The target is a type II toxin-antitoxin system VapC family toxin from Streptomycetaceae.

Target sequence, possibly one domain of the protein: MLIVDTGPLVALLNRNDPDHQSCAELLESHNGELLVTPYVLTEACYLLAKYVSPDAEINLIEAAAAEDLIQVPTERHDLFRMAELM

Starting minibinder sequence: SSPMEIVNELQRLVDRNQSLSTIRPALVALIRAIERLARESGDADFTRNGRHLREALANLDRADDEESAAAVRRQVYKAASFTRIALVQFESN

The predicted pose of the binder on its target:
């Protein structure tokens, strides 16, 4: 499983980003699920709406709703970090 | 069936734990549709999607145990997900 940060997520949803293809390739080639936190999702939505387009923000929201990106609750995110100590 | 309908069907088959032989026709259909879009649009996103879908198909044809079959199902689901993202981006522009 891979937790996706805001920067790569914004690049994935902005086809004109100079890093778009490399980020899309990295995330698509990763073996496993792609996880996002509510914080990252909210921040990416804000940046997409502000710097790309409302349509890009909608695409991200629809991807999360369709479970193309798996939303991880804050408690689950904390548990993943705790598991690293085991 | 539109490419988006095929994406939805493919992910539904995976979610319902259907056999690889049941999944295969939908995967092949999606590959053909996406490669056509790649040729017609010149969009690098569809070229990348097609590459990953074909890798999933090759692994599907090689799968011979439960572990490899499970891995292929996850690979197919994810490749369909990225294809959906690209389809929505394409239709929005």
């Amino acid at each position: 499983m891979l937790i996706v940060d805001t920067g790569p997520l914004v690049a994935l949803l902005n086809r004109n980003d100079p890093d778009h293809q490399s980020c899309a390739e990295l995330l698509e080639s990763h073996n496993g699920e792609l996880l996002v936190t509510p914080y990252v999702l909210t921040e990416a939505c804000y940046l997409l709406a502000k710097y790309v387009s409302p349509d890009a923000e909608i695409n991200l929201i629809e991807a999360a709703a369709a479970e193309d990106l798996i939303q991880v609750p804050t408690e689950r995110h904390d548990l993943f970090r705790m598991a690293e100590l085991m | 069936s539109s490419p988006m309908e095929i994406v939805n069907e493919l992910q539904r088959l995976v979610d319902r734990n259907q056999s690889l032989s049941t999944i295969r026709p939908a995967l092949v259909a999606l590959i053909r549709a996406i490669e056509r879009l790649a040729r017609e649009s010149g969009d690098a996103d569809f070229t990348r999607n097609g590459r990953h879908l074909r890798e999933a198909l090759a692994n599907l044809d090689r799968a011979d145990d439960e572990e490899s079959a499970a891995a292929v199902r996850r690979q197919v689901y994810k490749a369909a997900s990225f294809t959906r993202i690209a389809l929505v981006q394409f239709e929005s522009n």

All structures and outcomes described here come from computation, and none was measured in an experiment.

## Variant 1: position 82

For the variant with leucine in place of Phe82, in the binder's helix 4, predicted affinity holds steady. The phenylalanine ring rests against the target's Leu12, Leu27, Glu28 and Leu34. Leucine reaches only Leu12 and Glu28, but apparently supplies enough hydrophobic bulk for this largely nonpolar patch. The starting design remains the incumbent, the best design so far and the base for the next variant.

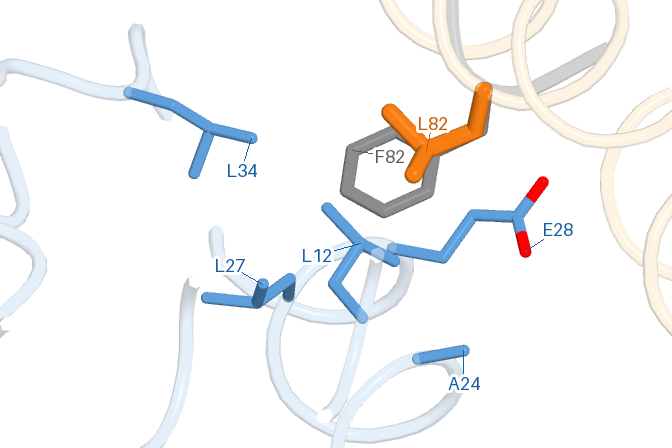
Leucine (orange) in place of the binder's Phe82 (gray), with target residues Leu12, Leu27, Glu28 and Leu34 in blue. The close-ups each come from a single predicted structure, whose polar contacts are dashed; a bond that most other predictions lack is treated as absent in the text.

## Variant 2: positions 77 and 93

With methionine in place of Tyr77 in helix 4 and glutamine in place of Asn93 at the binder's C-terminus, predicted affinity increases relative to the incumbent. Tyr77 only grazes the target's Ala66, and methionine has no stable partner, while either residue at 93 just brushes the target's Arg15. The binder's Ser92 now meets the target's Asp55, but these small shifts do not clearly explain the gain. Both substitutions are carried forward, with neither credited alone.

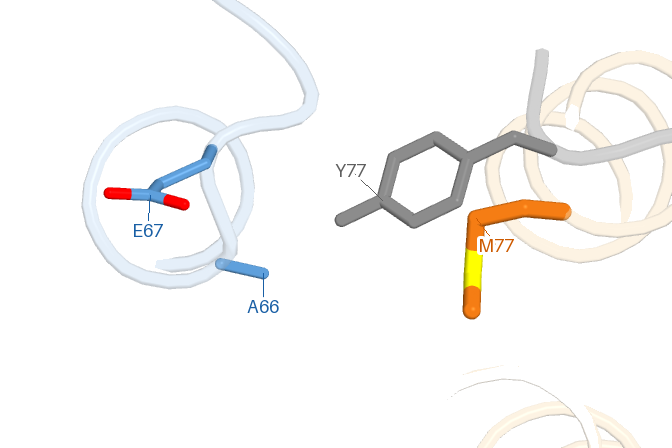
Methionine in place of Tyr77, with the target's Ala66 and Glu67.

## Variant 3: position 89

Valine in place of Gln89, in helix 4, is predicted to be binding-neutral. A hydrogen bond to the backbone of the target's Leu12 gives way to packing against its Leu13 and Arg15, and the binder's nearby Ile85 changes partners. Gains and losses may cancel, and the incumbent keeps Gln89.

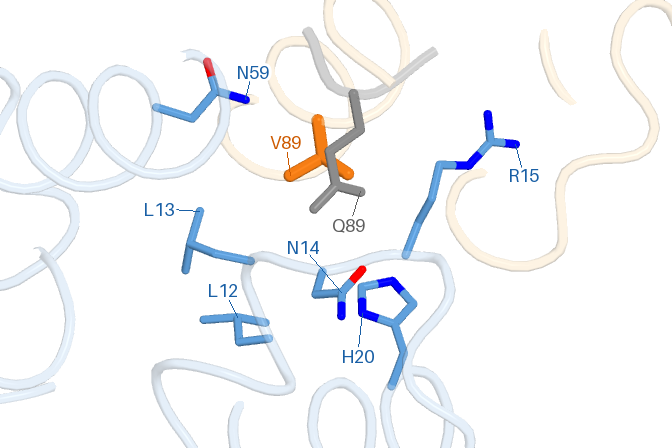
Valine in place of Gln89, with the target's Leu12, Leu13 and Arg15.

## Variant 4: position 82

For the variant with valine in place of Phe82, computed affinity declines. Valine touches the target's Glu28 but leaves its Leu12, Leu27 and Leu34 behind. Since leucine keeps Leu12 within reach and is tolerated, valine is probably too short for the hydrophobic patch. Phe82 stays.

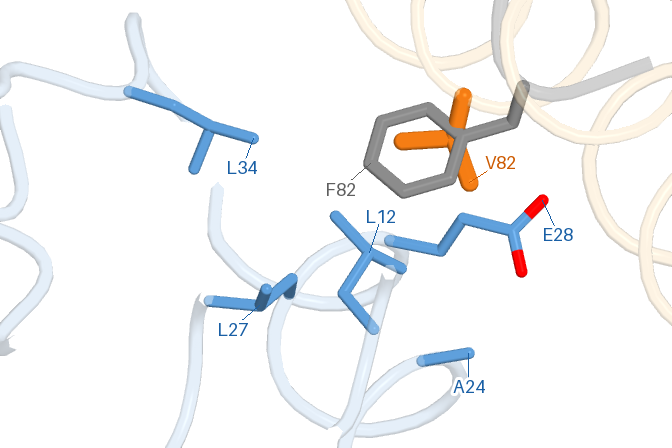
Valine in place of Phe82, with the target's Leu12, Leu27, Glu28 and Leu34.

## Variant 5: position 81

With glycine in place of Ser81, in helix 4, modelled affinity increases over the incumbent's. Serine lies against the target's Asp68 and hydrogen-bonds to it, whereas glycine hardly reaches it. New hydrogen bonds appear elsewhere, from the binder's Gln11, Lys78 and Gln93 to the target's Asp68, Gly32 backbone and Arg15, respectively. Glycine usually destabilizes a helix, but here removing the side chain may let the binder settle more favorably. Gly81 joins the incumbent.

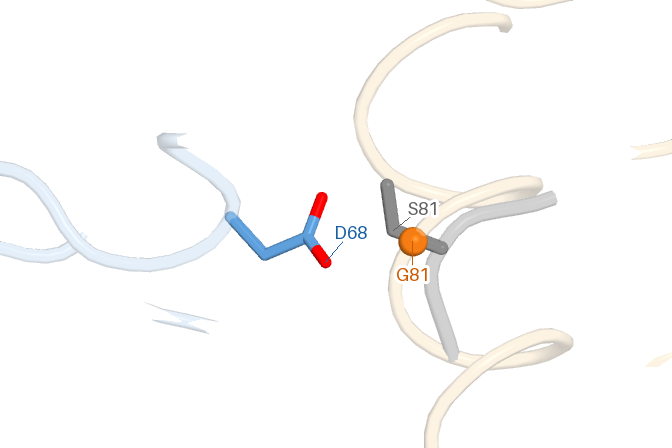
Glycine in place of Ser81, with the target's Asp68.

## Variant 6: positions 78 and 90

Glutamate in place of Lys78 together with tryptophan in place of Phe90, both in helix 4, is a predicted loss for binding. Lysine donates hydrogen bonds to the target backbone at Leu27, His30 and Gly32. Glutamate cannot donate to those carbonyls, and it brings negative charge near the target's Glu33 and Asp68. Phe90 has no lasting contact, and tryptophan merely skims the target's Arg15. The charge reversal is the likelier cause, though it is not tested alone. Neither substitution is kept.

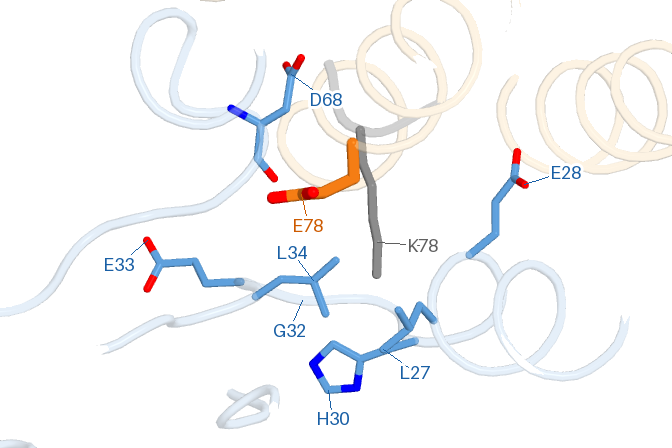
Glutamate in place of Lys78, with the target's Leu27, His30, Gly32, Glu33 and Asp68.

## Variant 7: position 88

For the variant with tyrosine in place of Val88, in helix 4, expected affinity holds steady. Valine sits against the target's Asn59, and tyrosine extends that contact to Asp55 and Ile58. Covering more surface brings no evident benefit here, so Val88 stays.

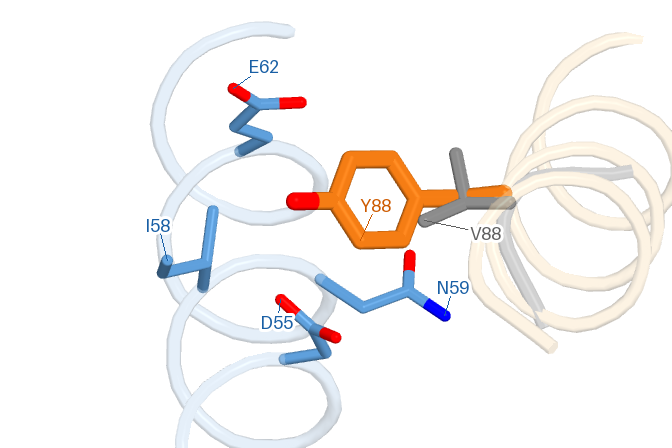
Tyrosine in place of Val88, with the target's Asp55, Ile58 and Asn59.

## Variant 8: positions 52 and 79

With arginine in place of His52 in helix 3 and threonine in place of Ala79 in helix 4, predicted affinity decreases relative to the incumbent. Histidine hydrogen-bonds to the target's Glu25 and lies against its Glu28 and Ser29, of which arginine retains only Ser29. Threonine loses alanine's faint contact with Glu28. The lost histidine contacts may matter more, but the effects cannot be separated. The incumbent stands.

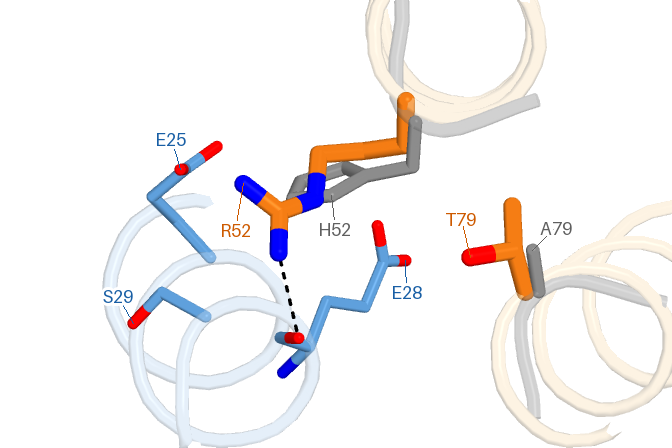
Arginine in place of His52 and threonine in place of Ala79, with the target's Glu25, Glu28 and Ser29.

## Variant 9: positions 44 and 48

Arginine in place of Ala44 combined with glutamine in place of Arg48, both in helix 3, is a computed loss for binding. Arg48 hydrogen-bonds to the target's Gln21, runs along its Ala24 and Glu25, and forms a salt bridge with its Glu28. Glutamine keeps only the Glu25 contact. Arg44 meets Gln21 more fully than alanine does, which seemingly fails to compensate. The pair is set aside.

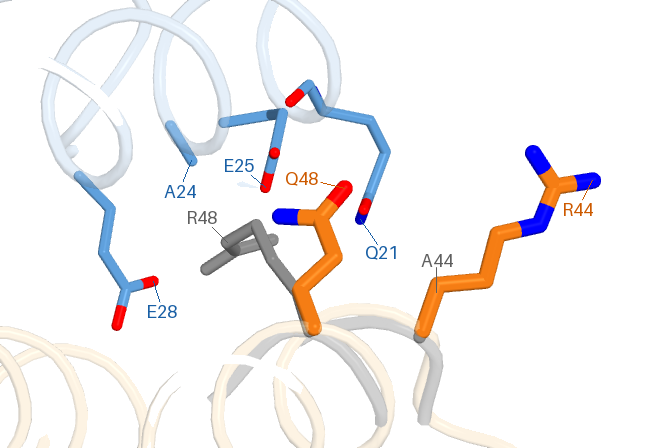
Glutamine in place of Arg48 and arginine in place of Ala44, with the target's Gln21, Ala24, Glu25 and Glu28.

## Variant 10: position 85

For the variant with glutamate in place of Ile85, in helix 4, predicted affinity declines sharply. Isoleucine nestles against the target's Ala63 while its backbone hydrogen-bonds to the target's Asn59. Glutamate gives up both and contacts the target's Leu13, and the salt bridge from the binder's Arg84 to the target's Asp68 disappears. Stripping water from a carboxylate in nonpolar surroundings is costly, which may explain the size of the drop. Ile85 stays.

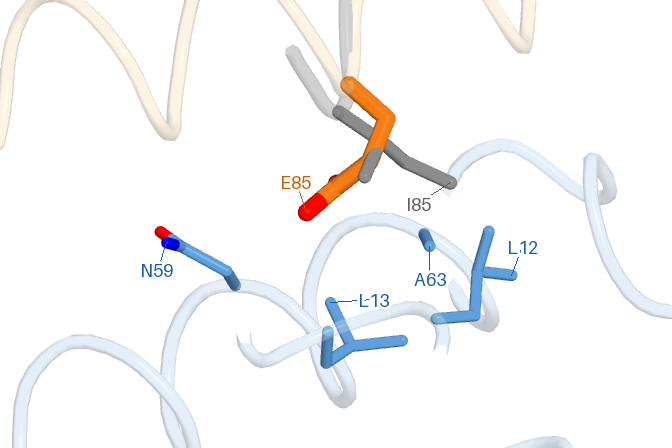
Glutamate in place of Ile85, with the target's Leu12, Leu13, Asn59 and Ala63.

## Variant 11: positions 51 and 52

With lysine in place of both Arg51 and His52, in helix 3, modelled affinity decreases from the incumbent's. Position 51 loses its salt bridge to the target's Glu25 and finds no other partner. Position 52 loses its hydrogen bond to the same glutamate and touches only the target's Glu28. Positive charge alone appears insufficient for this acidic surface, and neither lysine is kept.

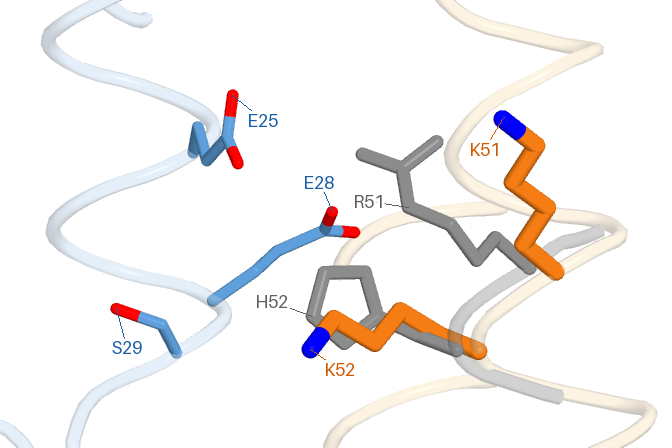
Lysine in place of both His52 and Arg51, with the target's Glu25, Glu28 and Ser29.

## Variant 12: position 52

Lysine in place of His52, on its own, is a predicted loss for binding. Lysine still lies against the target's Glu28 and Ser29, but hydrogen-bonds to Ser29 instead of Glu25. The binder's Asn49 also loses its bond to the target's Glu28. This isolates position 52 and suggests that the compact histidine ring fits the polar network better than a long, flexible chain. His52 stays.

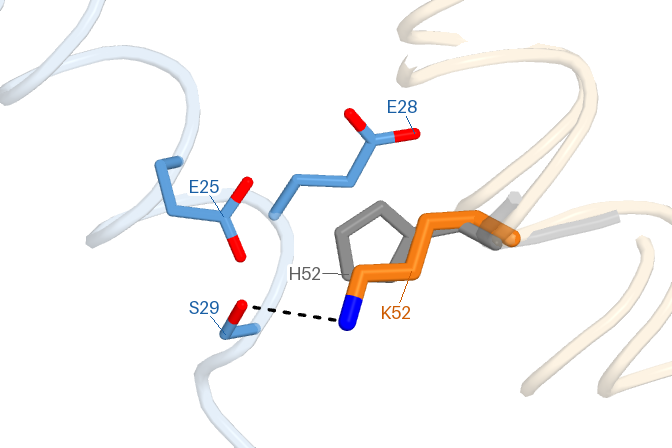
Lysine in place of His52, with the target's Glu25, Glu28 and Ser29.

## Variant 13: position 44

For the variant with leucine in place of Ala44, computed affinity holds steady. Leucine leans on the target's Gln21, which alanine scarcely reaches, while the binder's Gln11 loses its hydrogen bond to the target's Asp68. Nonpolar bulk against a polar side chain probably offers little, and the incumbent is unchanged.

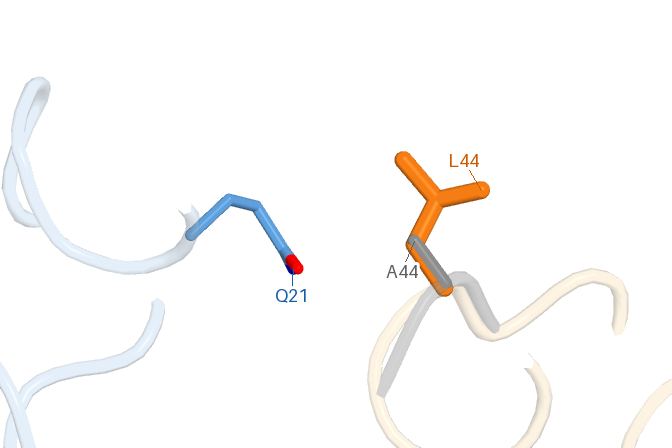
Leucine in place of Ala44, with the target's Gln21.

## Variant 14: positions 79 and 89

With asparagine in place of Ala79 and tyrosine in place of Gln89, expected affinity decreases relative to the incumbent. Position 79 remains in marginal contact with the target's Glu28. Tyrosine trades glutamine's hydrogen bonds to the target backbone at Leu12 and Leu13 for contact with the target's Arg15. That arginine gains a salt bridge to the binder's Asp45 but loses its bond to the binder's Gln93. Either substitution could be responsible, and both are dropped.

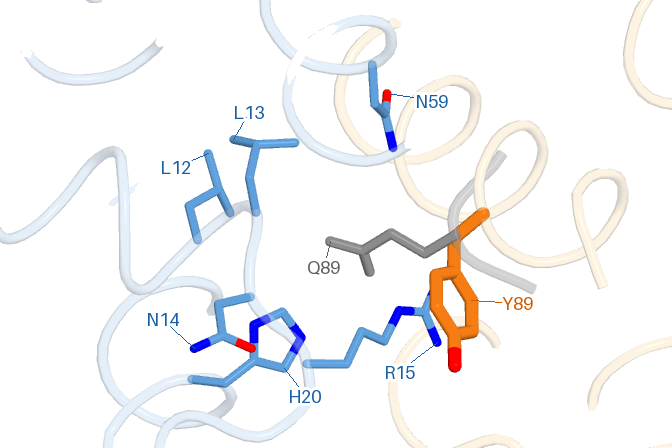
Tyrosine in place of Gln89, with the target's Leu12, Leu13 and Arg15.

## Variant 15: position 85

Methionine in place of Ile85 is modelled as binding-neutral. It preserves the backbone hydrogen bond to the target's Asn59 and the contact with its Ala63, and also reaches its Leu12. The site seems to accept nonpolar side chains of different shapes. With no clear gain, the incumbent keeps isoleucine.

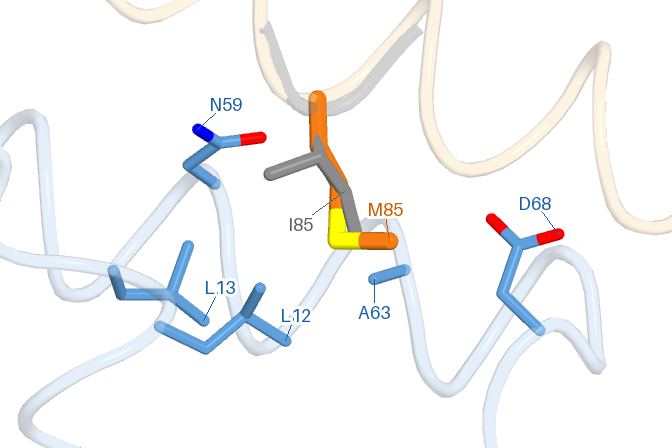
Methionine in place of Ile85, with the target's Leu12, Asn59 and Ala63.

## Variant 16: position 11

For the variant with arginine in place of Gln11, in helix 1, predicted affinity improves. A hydrogen bond to the target's Asp68 becomes a salt bridge, and the binder's Arg84 moves its own salt bridge from Asp68 to the target's Glu62. The gain plausibly comes from giving each of these acidic residues a positive partner. Arg11 is carried forward.

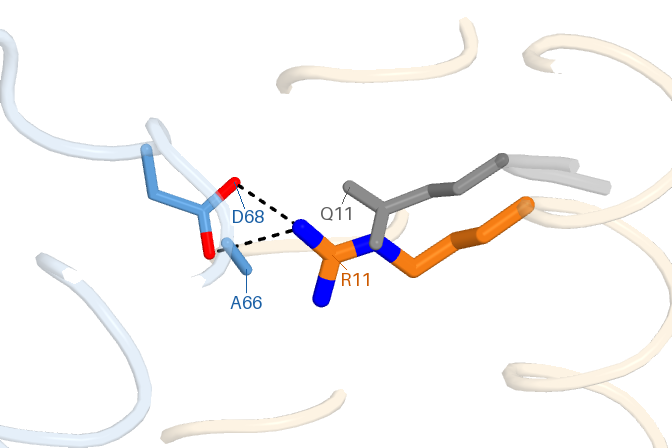
Arginine in place of Gln11, with the target's Ala66 and Asp68.

## Variant 17: position 82

With tyrosine in place of Phe82, computed affinity falls far below the incumbent's. The ring still meets the target's Leu12, Leu27, Glu28 and Leu34, and it adds a hydrogen bond to the Leu27 backbone, so the contacts alone do not explain the loss. Burying a hydroxyl among leucines may cost more than the new bond returns. Phe82 is retained.

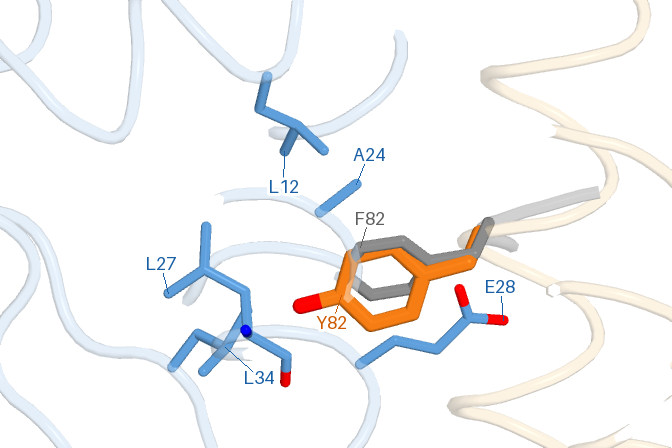
Tyrosine in place of Phe82, with the target's Leu12, Leu27, Glu28 and Leu34.

## Variant 18: position 85

Lysine in place of Ile85 is an expected loss for binding. The backbone bond to the target's Asn59 survives, but the side chain moves from the target's Ala63 to its Leu12 and Leu13. In helix 3, the binder's Asn49 loses its bond to the target's Glu28, and the binder's His52 switches its bond from Glu25 to Glu28. Alongside glutamate and methionine, this suggests that position 85 disfavors charge of either sign. The incumbent stands.

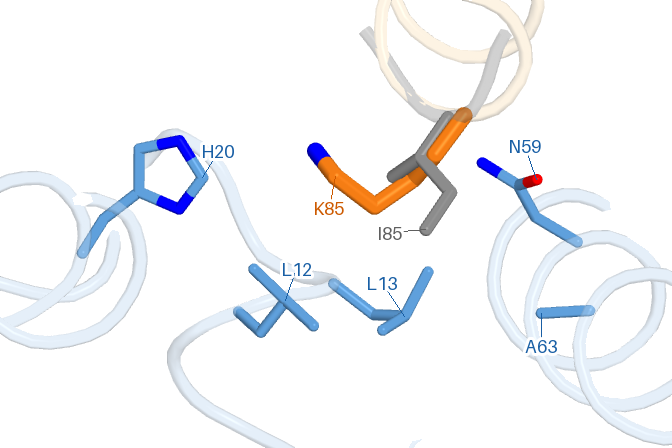
Lysine in place of Ile85, with the target's Leu12, Leu13, Asn59 and Ala63.

## Variant 19: positions 48 and 51

For the variant with asparagine in place of Arg48 and proline in place of Arg51, predicted affinity declines. Asparagine keeps only the hydrogen bond to the target's Gln21, and proline has no lasting partner, so the salt bridges to the target's Glu28 and Glu25 vanish. Proline may also strain helix 3. The contributions cannot be separated, and neither substitution is kept.

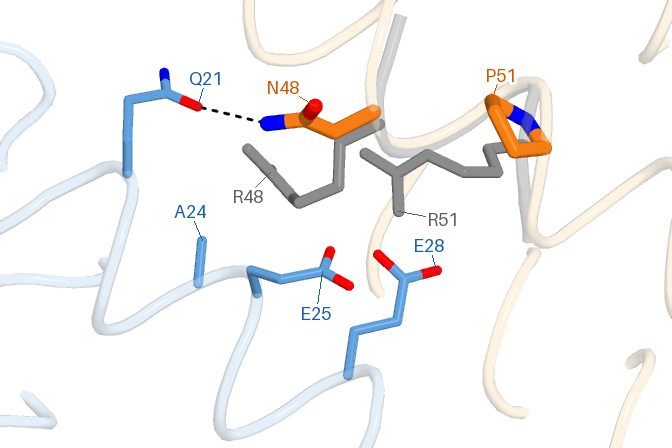
Asparagine in place of Arg48 and proline in place of Arg51, with the target's Gln21, Glu25 and Glu28.

## The resulting design and the target's preferences

The best design overall is variant 16: SSPMEIVNELRRLVDRNQSLSTIRPALVALIRAIERLARESGDADFTRNGRHLREALANLDRADDEESAAAVRRQVMKAAGFTRIALVQFESQ

It differs from the start by Arg11, Met77, Gly81 and Gln93. Its predicted binding is far better than the starting design's, and its interface is modelled with confidence.

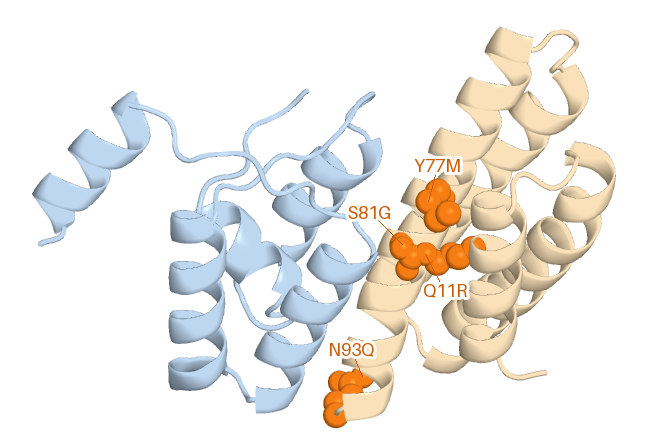
The whole final complex, with the target in pale blue, the binder in pale orange and the side chains that differ from the start as orange spheres.

The predictions favor a nonpolar center on the binder's helix 4. Position 82 needs phenylalanine or leucine against the target's leucine patch, and position 85 suits isoleucine or methionine beside the target's Ala63. Nearby, glycine is preferred to serine at 81. Met77 and Gln93 are supported only as a pair.

Around that center, the predictions favor well-placed partners for the target's acidic residues. The binder's Arg11, Arg48, Arg51 and Arg84 pair with the target's Asp68, Glu28, Glu25 and Glu62, respectively, while the binder's His52 hydrogen-bonds to Glu25 and its Lys78 to the target backbone. Single substitutions support Arg11 and His52. The case for Arg48, Arg51 and Lys78 rests on paired changes, and that for Arg84 on the modelled structure alone. Leucine at 44, tyrosine at 88 and valine at 89 are tolerated without benefit.

The computed outcomes argue most strongly against tyrosine at 82 and glutamate at 85. They also disfavor valine at 82, lysine at 52 or 85, and combinations that remove the binder's Arg48, Arg51 or Lys78.